Side-chain edits to a nanobody against a bacterial MarR family regulator

The starting design is a 126-residue nanobody (VHH), modelled with all three CDRs against a bacterial MarR family transcriptional regulator.

Target sequence: MSVRVRRVHEAPEPDDGVRVLVDRLWPRGLAKEAAQVDEWPKALTPSTELRRWYHADGGSYEEFRERYEAELAAPEAAELLDHVRELAAKGPVTLLTASKDTGHSHAAVLARLLAG

Starting nanobody: QVQLVESGGGLVQAGGSLRLSCAASGRDLYFFSMGWYRQAPGKQRELVAAITFSGLTLYGDFVKGRFTISRGNAKNTVYLQMNSLSVEDTAVYYCAAKETVGARPERLRPENYQYWGQGTQVTVSS

Here is the predicted structure of the unmutated complex.
Amino acid sequence: MSVRVRRVHEAPEPDDGVRVLVDRLWPRGLAKEAAQVDEWPKALTPSTELRRWYHADGGSYEEFRERYEAELAAPEAAELLDHVRELAAKGPVTLLTASKDTGHSHAAVLARLLAG
Amino acid sequence: QVQLVESGGGLVQAGGSLRLSCAASGRDLYFFSMGWYRQAPGKQRELVAAITFSGLTLYGDFVKGRFTISRGNAKNTVYLQMNSLSVEDTAVYYCAAKETVGARPERLRPENYQYWGQGTQVTVSS
């Protein structure tokens, strides 16, 4: 099982496997053909409320992660997460985000959950 | 055991429109990609349109904006709205479904699809 996180604006690589966009909005300035995004499951993204809370100095990344993991336990999100995990069992999966710090992003939370 | 049943085909005059429907039964296709392919006599089956489970779409080059694929709310039905039809669009149109993978052309070859409908004839008269 192989899941990694990359910035969506970086050039696609052959080893990316299935490319899954995990941002709610399409990346600015990136054509659909150039992005080579395979799936865009918006239900896996953090809620608007959670994003606003975090950006309003609401807490640490650890507090964000805990609340986000709670959101991902909802039925629709949990089914999507299980599906992506099935994809990762069959070959490489790359989670894509416009976030500049991928290591402290919602995509990193997803990658950790997909690994375990 | 999935069954795909197409409907909406028939005879239409050039410049006209048709809407094809494909209904799936037998299992939940929520996470499947679905698509439309066509085959004219003496030609190979070619992609018309595909839509992934998350809603990304891809179209064959010949479509040139005339067709639109969409998916029903329950995800077990896919539609193809065909506008500005020409004689060259005459073919049997097939619905198809596959369990995984996105809208990239190499993933949408006919041999990669698990389930196929029986096809519906579209005939465009001049």
């Amino acid at each position: 099982m192989s899941v990694r996180v990359r910035r969506v604006h970086e050039a696609p690589e052959p080893d990316d496997g299935v490319r899954v966009l995990v941002d709610r909005l399409w990346p600015r300035g990136l054509a659909k053909e150039a992005a080579q995004v395979d799936e865009w499951p918006k239900a896996l993204t953090p809620s608007t409320e959670l994003r606003r809370w975090y950006h309003a100095d609401g807490g640490s990344y650890e507090e964000f992660r805990e609340r986000y993991e709670a959101e991902l336990a909802a039925p629709e999100a949990a089914e999507l997460l299980d599906h992506v995990r099935e994809l990762a069992a069959k070959g490489p999966v790359t989670l894509l985000t416009a976030s500049k710090d991928t290591g402290h992003s919602h995509a990193a939370v997803l990658a950790r959950l997909l690994a375990g | 055991q999935v069954q795909l049943v197409e409907s909406g085909g028939g005879l239409v005059q050039a410049g006209g429109s048709l809407r094809l429907s494909c209904a799936a039964s037998g299992r939940d296709l929520y996470f499947f990609s679905m698509g439309w392919y066509r085959q004219a006599p003496g030609k190979q089956r070619e992609l018309v349109a595909a839509i992934t489970f998350s809603g990304l779409t891809l179209y064959g080059d010949f479509v040139k904006g005339r067709f639109t694929i969409s998916r029903g709310n329950a995800k077990n039905t896919v539609y193809l709205q065909m506008n500005s039809l020409s004689v060259e669009d005459t073919a049997v149109y097939y619905c198809a479904a596959k369990e995984t993978v996105g809208a990239r052309p190499e993933r949408l070859r006919p041999e990669n699809y698990q389930y196929w409908g029986q096809g519906t004839q579209v005939t465009v008269s001049s």

Numbering runs sequentially along each chain and follows no antibody scheme. The binder's CDR2 lies along the target loop from Q36 to P41 and also reaches the target's helical K32. Binder F31 and F53 rest on a helical patch formed by target E79, L80 and H83, while CDR3 meets target G17, V18, Q36 and D38. All structures and binding outcomes here come from computational prediction, and none has been measured.

1. With T52V in CDR2, the predicted interface is likely worse than that of the starting design. The threonine packs against target E39 and hydrogen-bonds to it, whereas the valine variant cannot be placed with confidence. Valine has nearly the same shape but no hydroxyl, which points to the hydrogen bond as the loss.

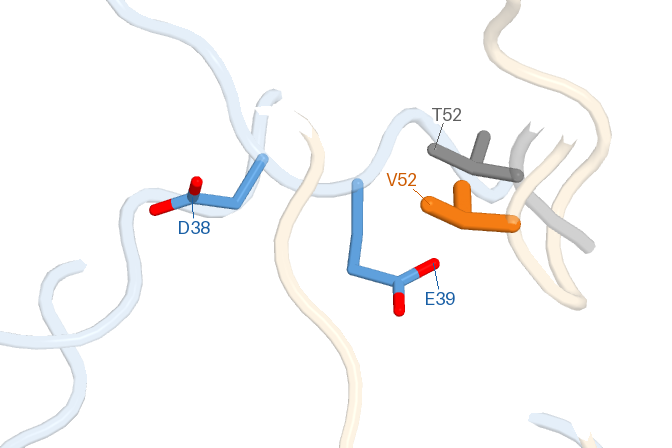
T52V beside target D38 and E39, with the old side chain gray, the new one orange and target residues blue. Throughout, dashed lines are the polar contacts of just the one model drawn; a bond that most other predictions lack is treated as absent in the text.

2. The predicted effect of R107Y, in CDR3, on binding is detrimental. The arginine forms a salt bridge with target D38 and a hydrogen bond to the backbone of target G17. No reliable pose emerges with tyrosine, presumably because a neutral ring cannot replace a positive charge next to the aspartate.

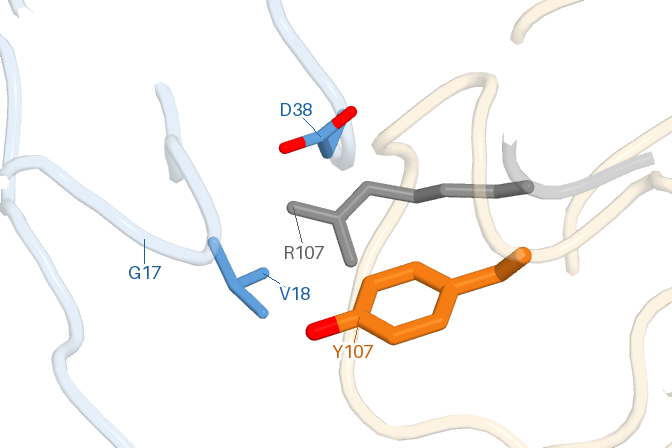
R107Y laid onto the earlier design's pose, with target G17, V18 and D38.

3. Changing CDR2 by S54T impairs modelled binding. The serine nestles against target E39, W40 and P41, hydrogen-bonding to E39 through both backbone and side chain, and also to the W40 backbone. The variant's placement is uncertain. Since threonine keeps the hydroxyl, its extra methyl probably crowds a tight site.

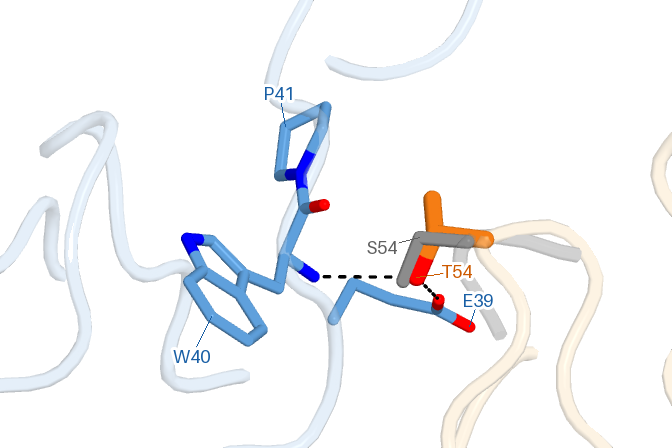
S54T with target E39, W40 and P41.

4. The computed interface for T100S, in CDR3, is likely poorer than that of the starting design. The threonine has no steady contact with the target and the serine variant has no dependable pose, so the contacts do not explain this result.

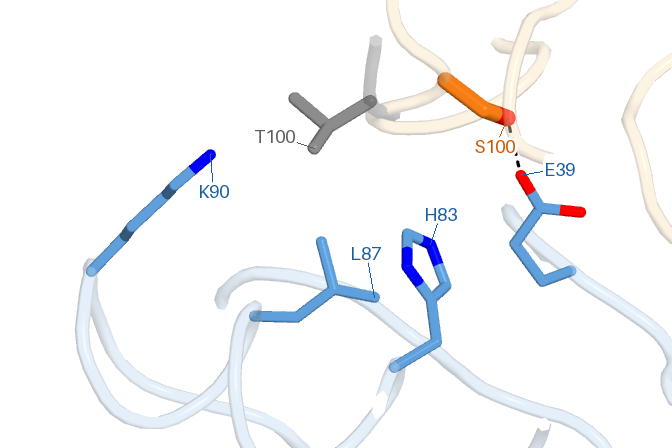
T100S with target E39, H83, L87 and K90.

5. T52S has an unfavorable effect on predicted binding. Serine could in principle keep the threonine's hydrogen bond to target E39, yet the complex is no longer well defined. Taken with the valine result, this suggests that the position needs both hydroxyl and methyl, the latter perhaps for packing or for aiming the former.

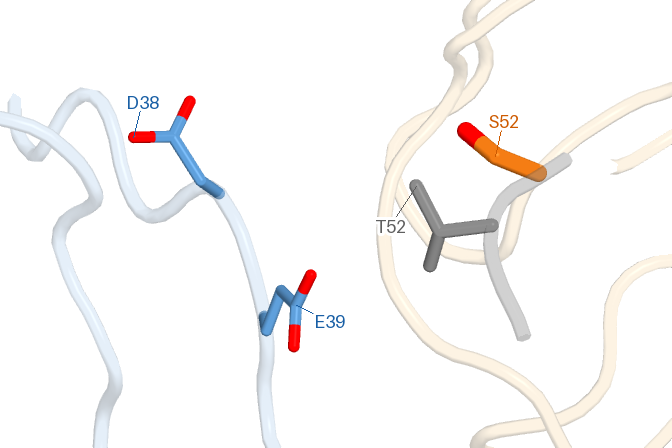
T52S beside target D38 and E39.

6. Editing CDR3 with V101Q is expected to weaken binding. The valine makes a hydrophobic contact with V18 on a target strand, and with glutamine the binder finds no convincing position. A longer, polar side chain is plausibly a poor match for that nonpolar surface.

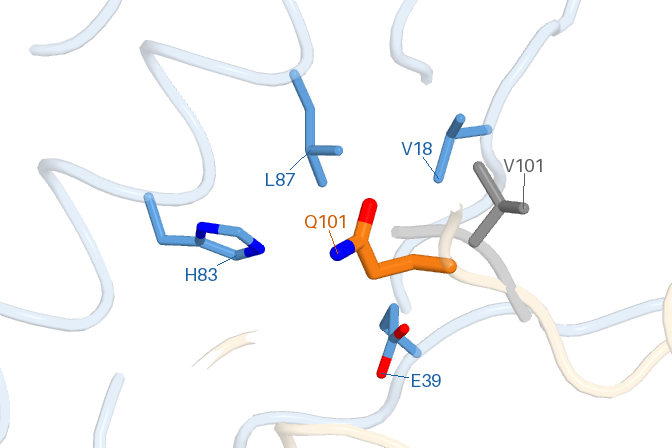
V101Q with target V18, E39, H83 and L87.

7. With S33R in CDR1, the modelled interface is likely worse than that of the starting design. The serine only grazes target E39. An arginine might seem a natural partner for that glutamate, but the variant yields no trustworthy pose, possibly because there is too little room for it.

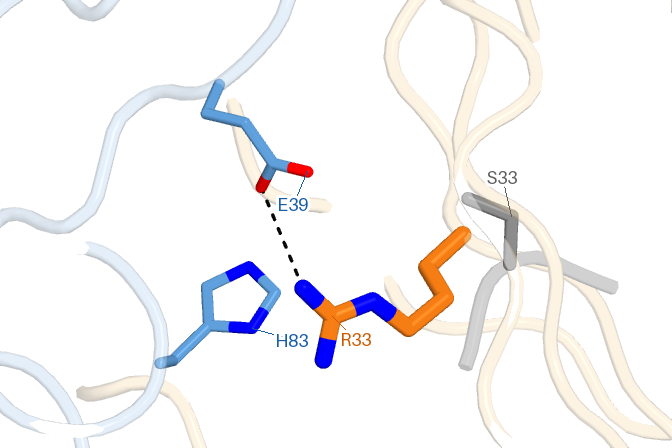
S33R with target E39 and H83.

8. The effect of Y30K, in CDR1, on predicted binding is favorable. The tyrosine hydrogen-bonds to target E76; the lysine instead lies against target E79 and forms a salt bridge with it. Binder R107 loses its hydrogen bond to the target G17 backbone, but charge pairing on this acidic surface seems to outweigh that. Y30K is carried forward as the best design so far.

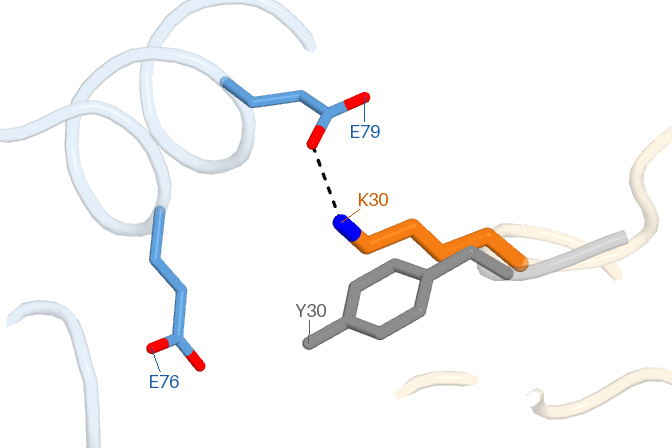
Y30K beside target E76 and E79.

9. Changing that same position by K30F severely impairs predicted binding. Phenylalanine cannot reproduce the lysine's salt bridge to target E79, and the variant cannot be positioned reliably. With both aromatic residues ranking below lysine, the site appears to prefer a positive charge to a ring.

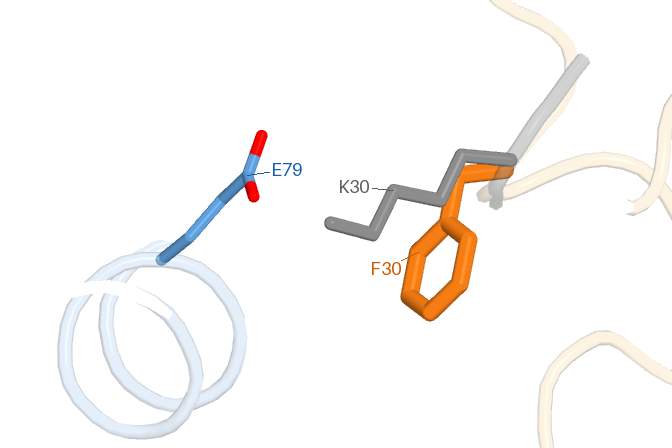
K30F laid onto the earlier design's pose, with target E79.

10. For S54I, the computed interface is likely far worse than that of the best design so far. Isoleucine removes the hydroxyl that bonds to target E39 and the W40 backbone, and adds a branched hydrocarbon. No clear binding mode remains. As with threonine, crowding is a reasonable explanation, now compounded by lost polarity.

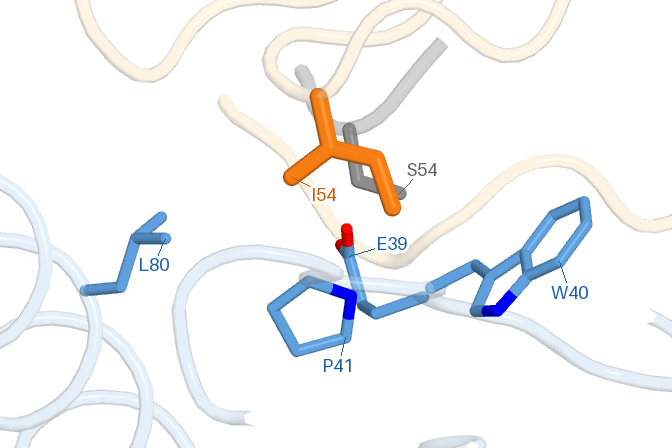
S54I with target E39, W40, P41 and L80.

11. F31E, in CDR1, is strongly detrimental to modelled binding. The phenylalanine ring rests on target E79, L80 and H83, while the glutamate variant has no settled pose. It probably pays both for giving up that packing and for bringing a negative charge close to E79.

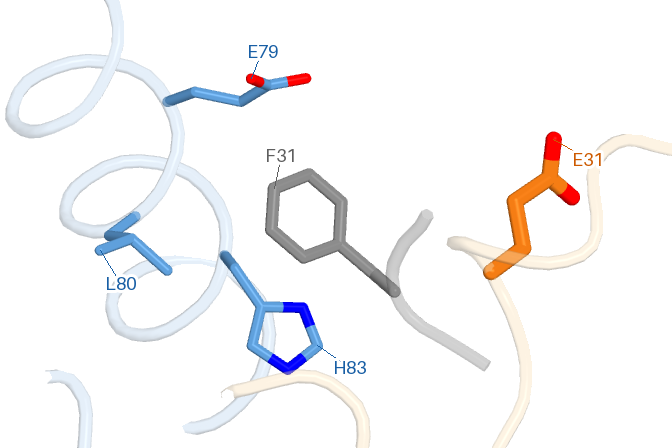
F31E with target E79, L80 and H83.

12. With the edit F31T, predicted binding is impaired. Threonine still touches target H83 but loses the ring's contacts with E79 and L80, and binder K30 also stops packing against target E79. The penalty is milder than for glutamate, consistent with a small neutral residue covering less of the helix without adding repulsion.

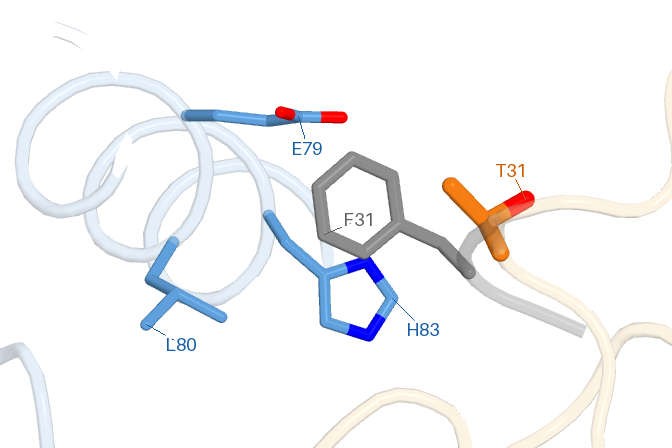
F31T with target E79, L80 and H83.

13. The predicted interface for L56N, in CDR2, likely falls below that of the best design so far. Leucine lies across target V37, D38, E39 and W40. Asparagine trades that packing for hydrogen bonds to target K32 and the V37 and D38 backbones, and binder G102 gains a backbone hydrogen bond to target E39. These apparently fail to repay the lost packing, perhaps because polar groups must shed water to form them.

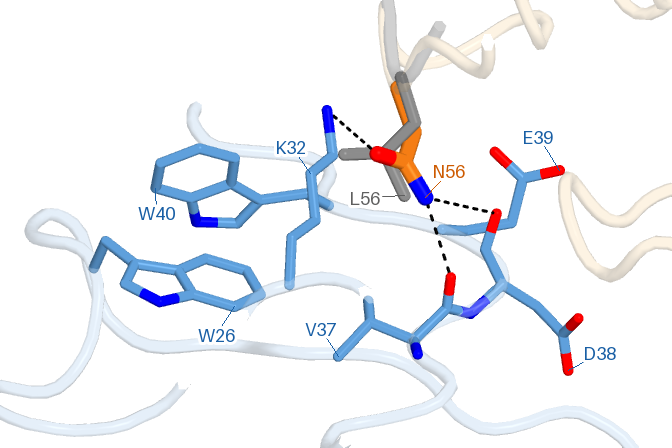
L56N with target W26, K32 and V37 through W40.

14. The expected effect of T52Y on binding is severely detrimental. A large ring replaces the compact threonine that packs and hydrogen-bonds at target E39, and the binder's placement becomes unreliable. Tyrosine carries its hydroxyl much farther out, so this and the earlier replacements suggest a need for threonine's particular geometry.

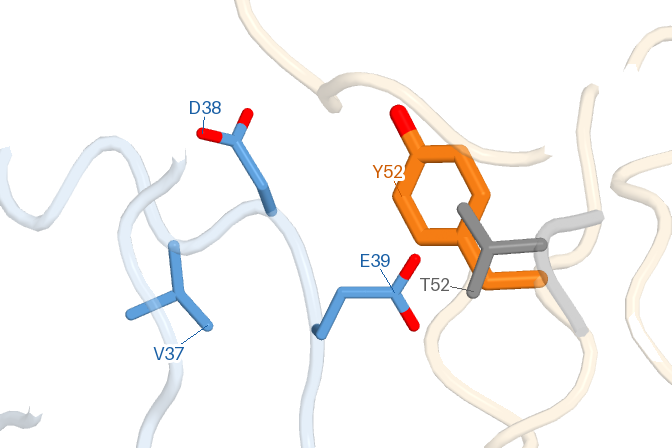
T52Y with target V37, D38 and E39.

15. Changing the binder by S54E sharply weakens computed binding. The serine's close fit against target E39, W40 and P41 gives way to a poorly defined complex. Repulsion from E39 may contribute, but the feature shared by threonine, isoleucine and glutamate is that all are larger than serine.

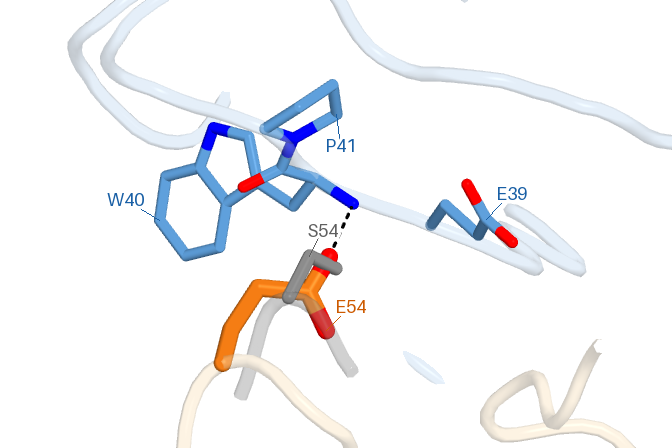
S54E with target E39, W40 and P41.

16. With T57E in CDR2, the modelled interface is likely about equal to that of the best design so far. Threonine hydrogen-bonds to target K32 through backbone and side chain, whereas glutamate only brushes the lysine despite its opposite charge. Those bonds seem to contribute little. The edit is not kept.

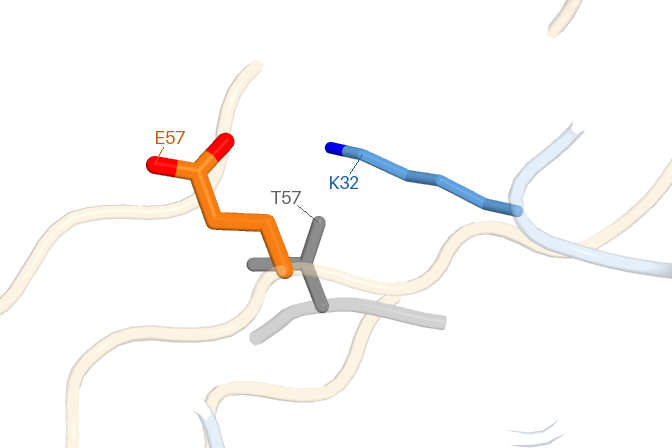
T57E beside target K32.

17. The effect of V101P on predicted binding is strongly favorable. In the best design so far, the valine contacts target V18 and L87; proline keeps both and adds target E39. Nearby, new hydrogen bonds join the binder G102 backbone to target E39 and binder R104 to target Q36, and binder R107 regains its bond to the target G17 backbone. Unlike glutamine, proline stays compact and nonpolar, and its ring may hold CDR3 in a shape that suits the site. V101P is carried forward with Y30K.

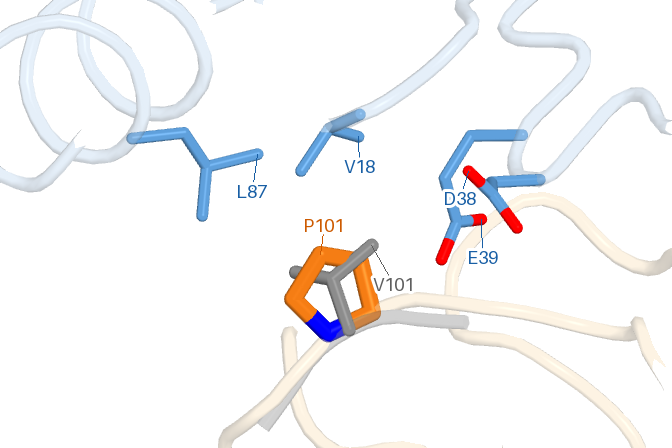
V101P with target V18, D38, E39 and L87.

18. Editing the adjacent position with G102R greatly impairs predicted binding. Glycine's backbone hydrogen bond to target E39 is replaced by arginine packing against target V18. Binder R104 loses its hydrogen bond to target Q36, and binder R107 loses both its bond to target G17 and its packing on target D38. The spread of these losses suggests that the loop relies on glycine's small size or backbone freedom.

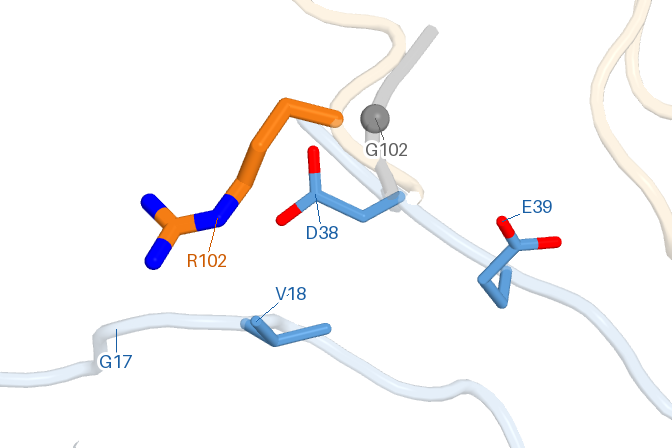
G102R with target G17, V18, D38 and E39.

The best design overall is Y30K/V101P, which has a confidently modelled interface and is predicted to bind far better than the start.

Final sequence: QVQLVESGGGLVQAGGSLRLSCAASGRDLKFFSMGWYRQAPGKQRELVAAITFSGLTLYGDFVKGRFTISRGNAKNTVYLQMNSLSVEDTAVYYCAAKETPGARPERLRPENYQYWGQGTQVTVSS

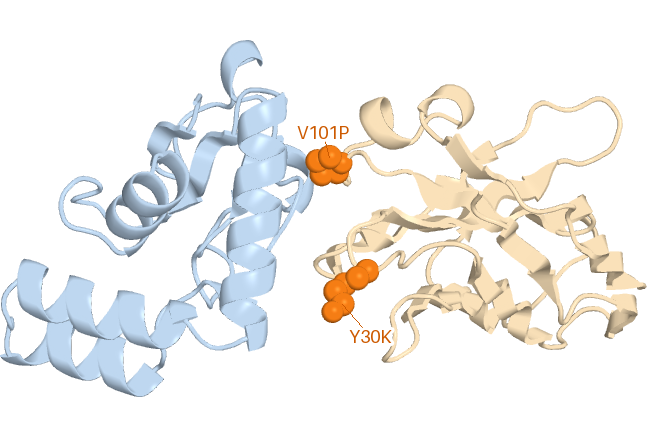
The whole final complex, with the target pale blue, the binder pale orange and the Y30K/V101P side chains as orange spheres.

The predictions favor a binder that fits closely around target E39 and its loop. That means small hydroxyl side chains at binder T52 and S54, hydrophobic packing from L56, and proline followed by glycine at 101 and 102. Binder R104 and R107 supply positive charge for target D38. On the target's helical patch, the favored arrangement is binder K30 paired with target E79, alongside the binder's aromatic F31 and F53. The case for F53 and R104 rests on contacts alone, since neither is varied.

In the binder, the predictions argue against anything larger than serine at 54, even conservative replacements at 52, aromatics at 30 or 107, and arginine at 33 or 102. They also disfavor exchanging nonpolar packing at 31, 56 or 101 for polar groups, even when new hydrogen bonds appear. Position 57 tolerates glutamate, and 100 prefers threonine to serine for reasons that remain unclear. Although much of this target site is acidic, added positive charge appears to help only where it has room and can reach a partner.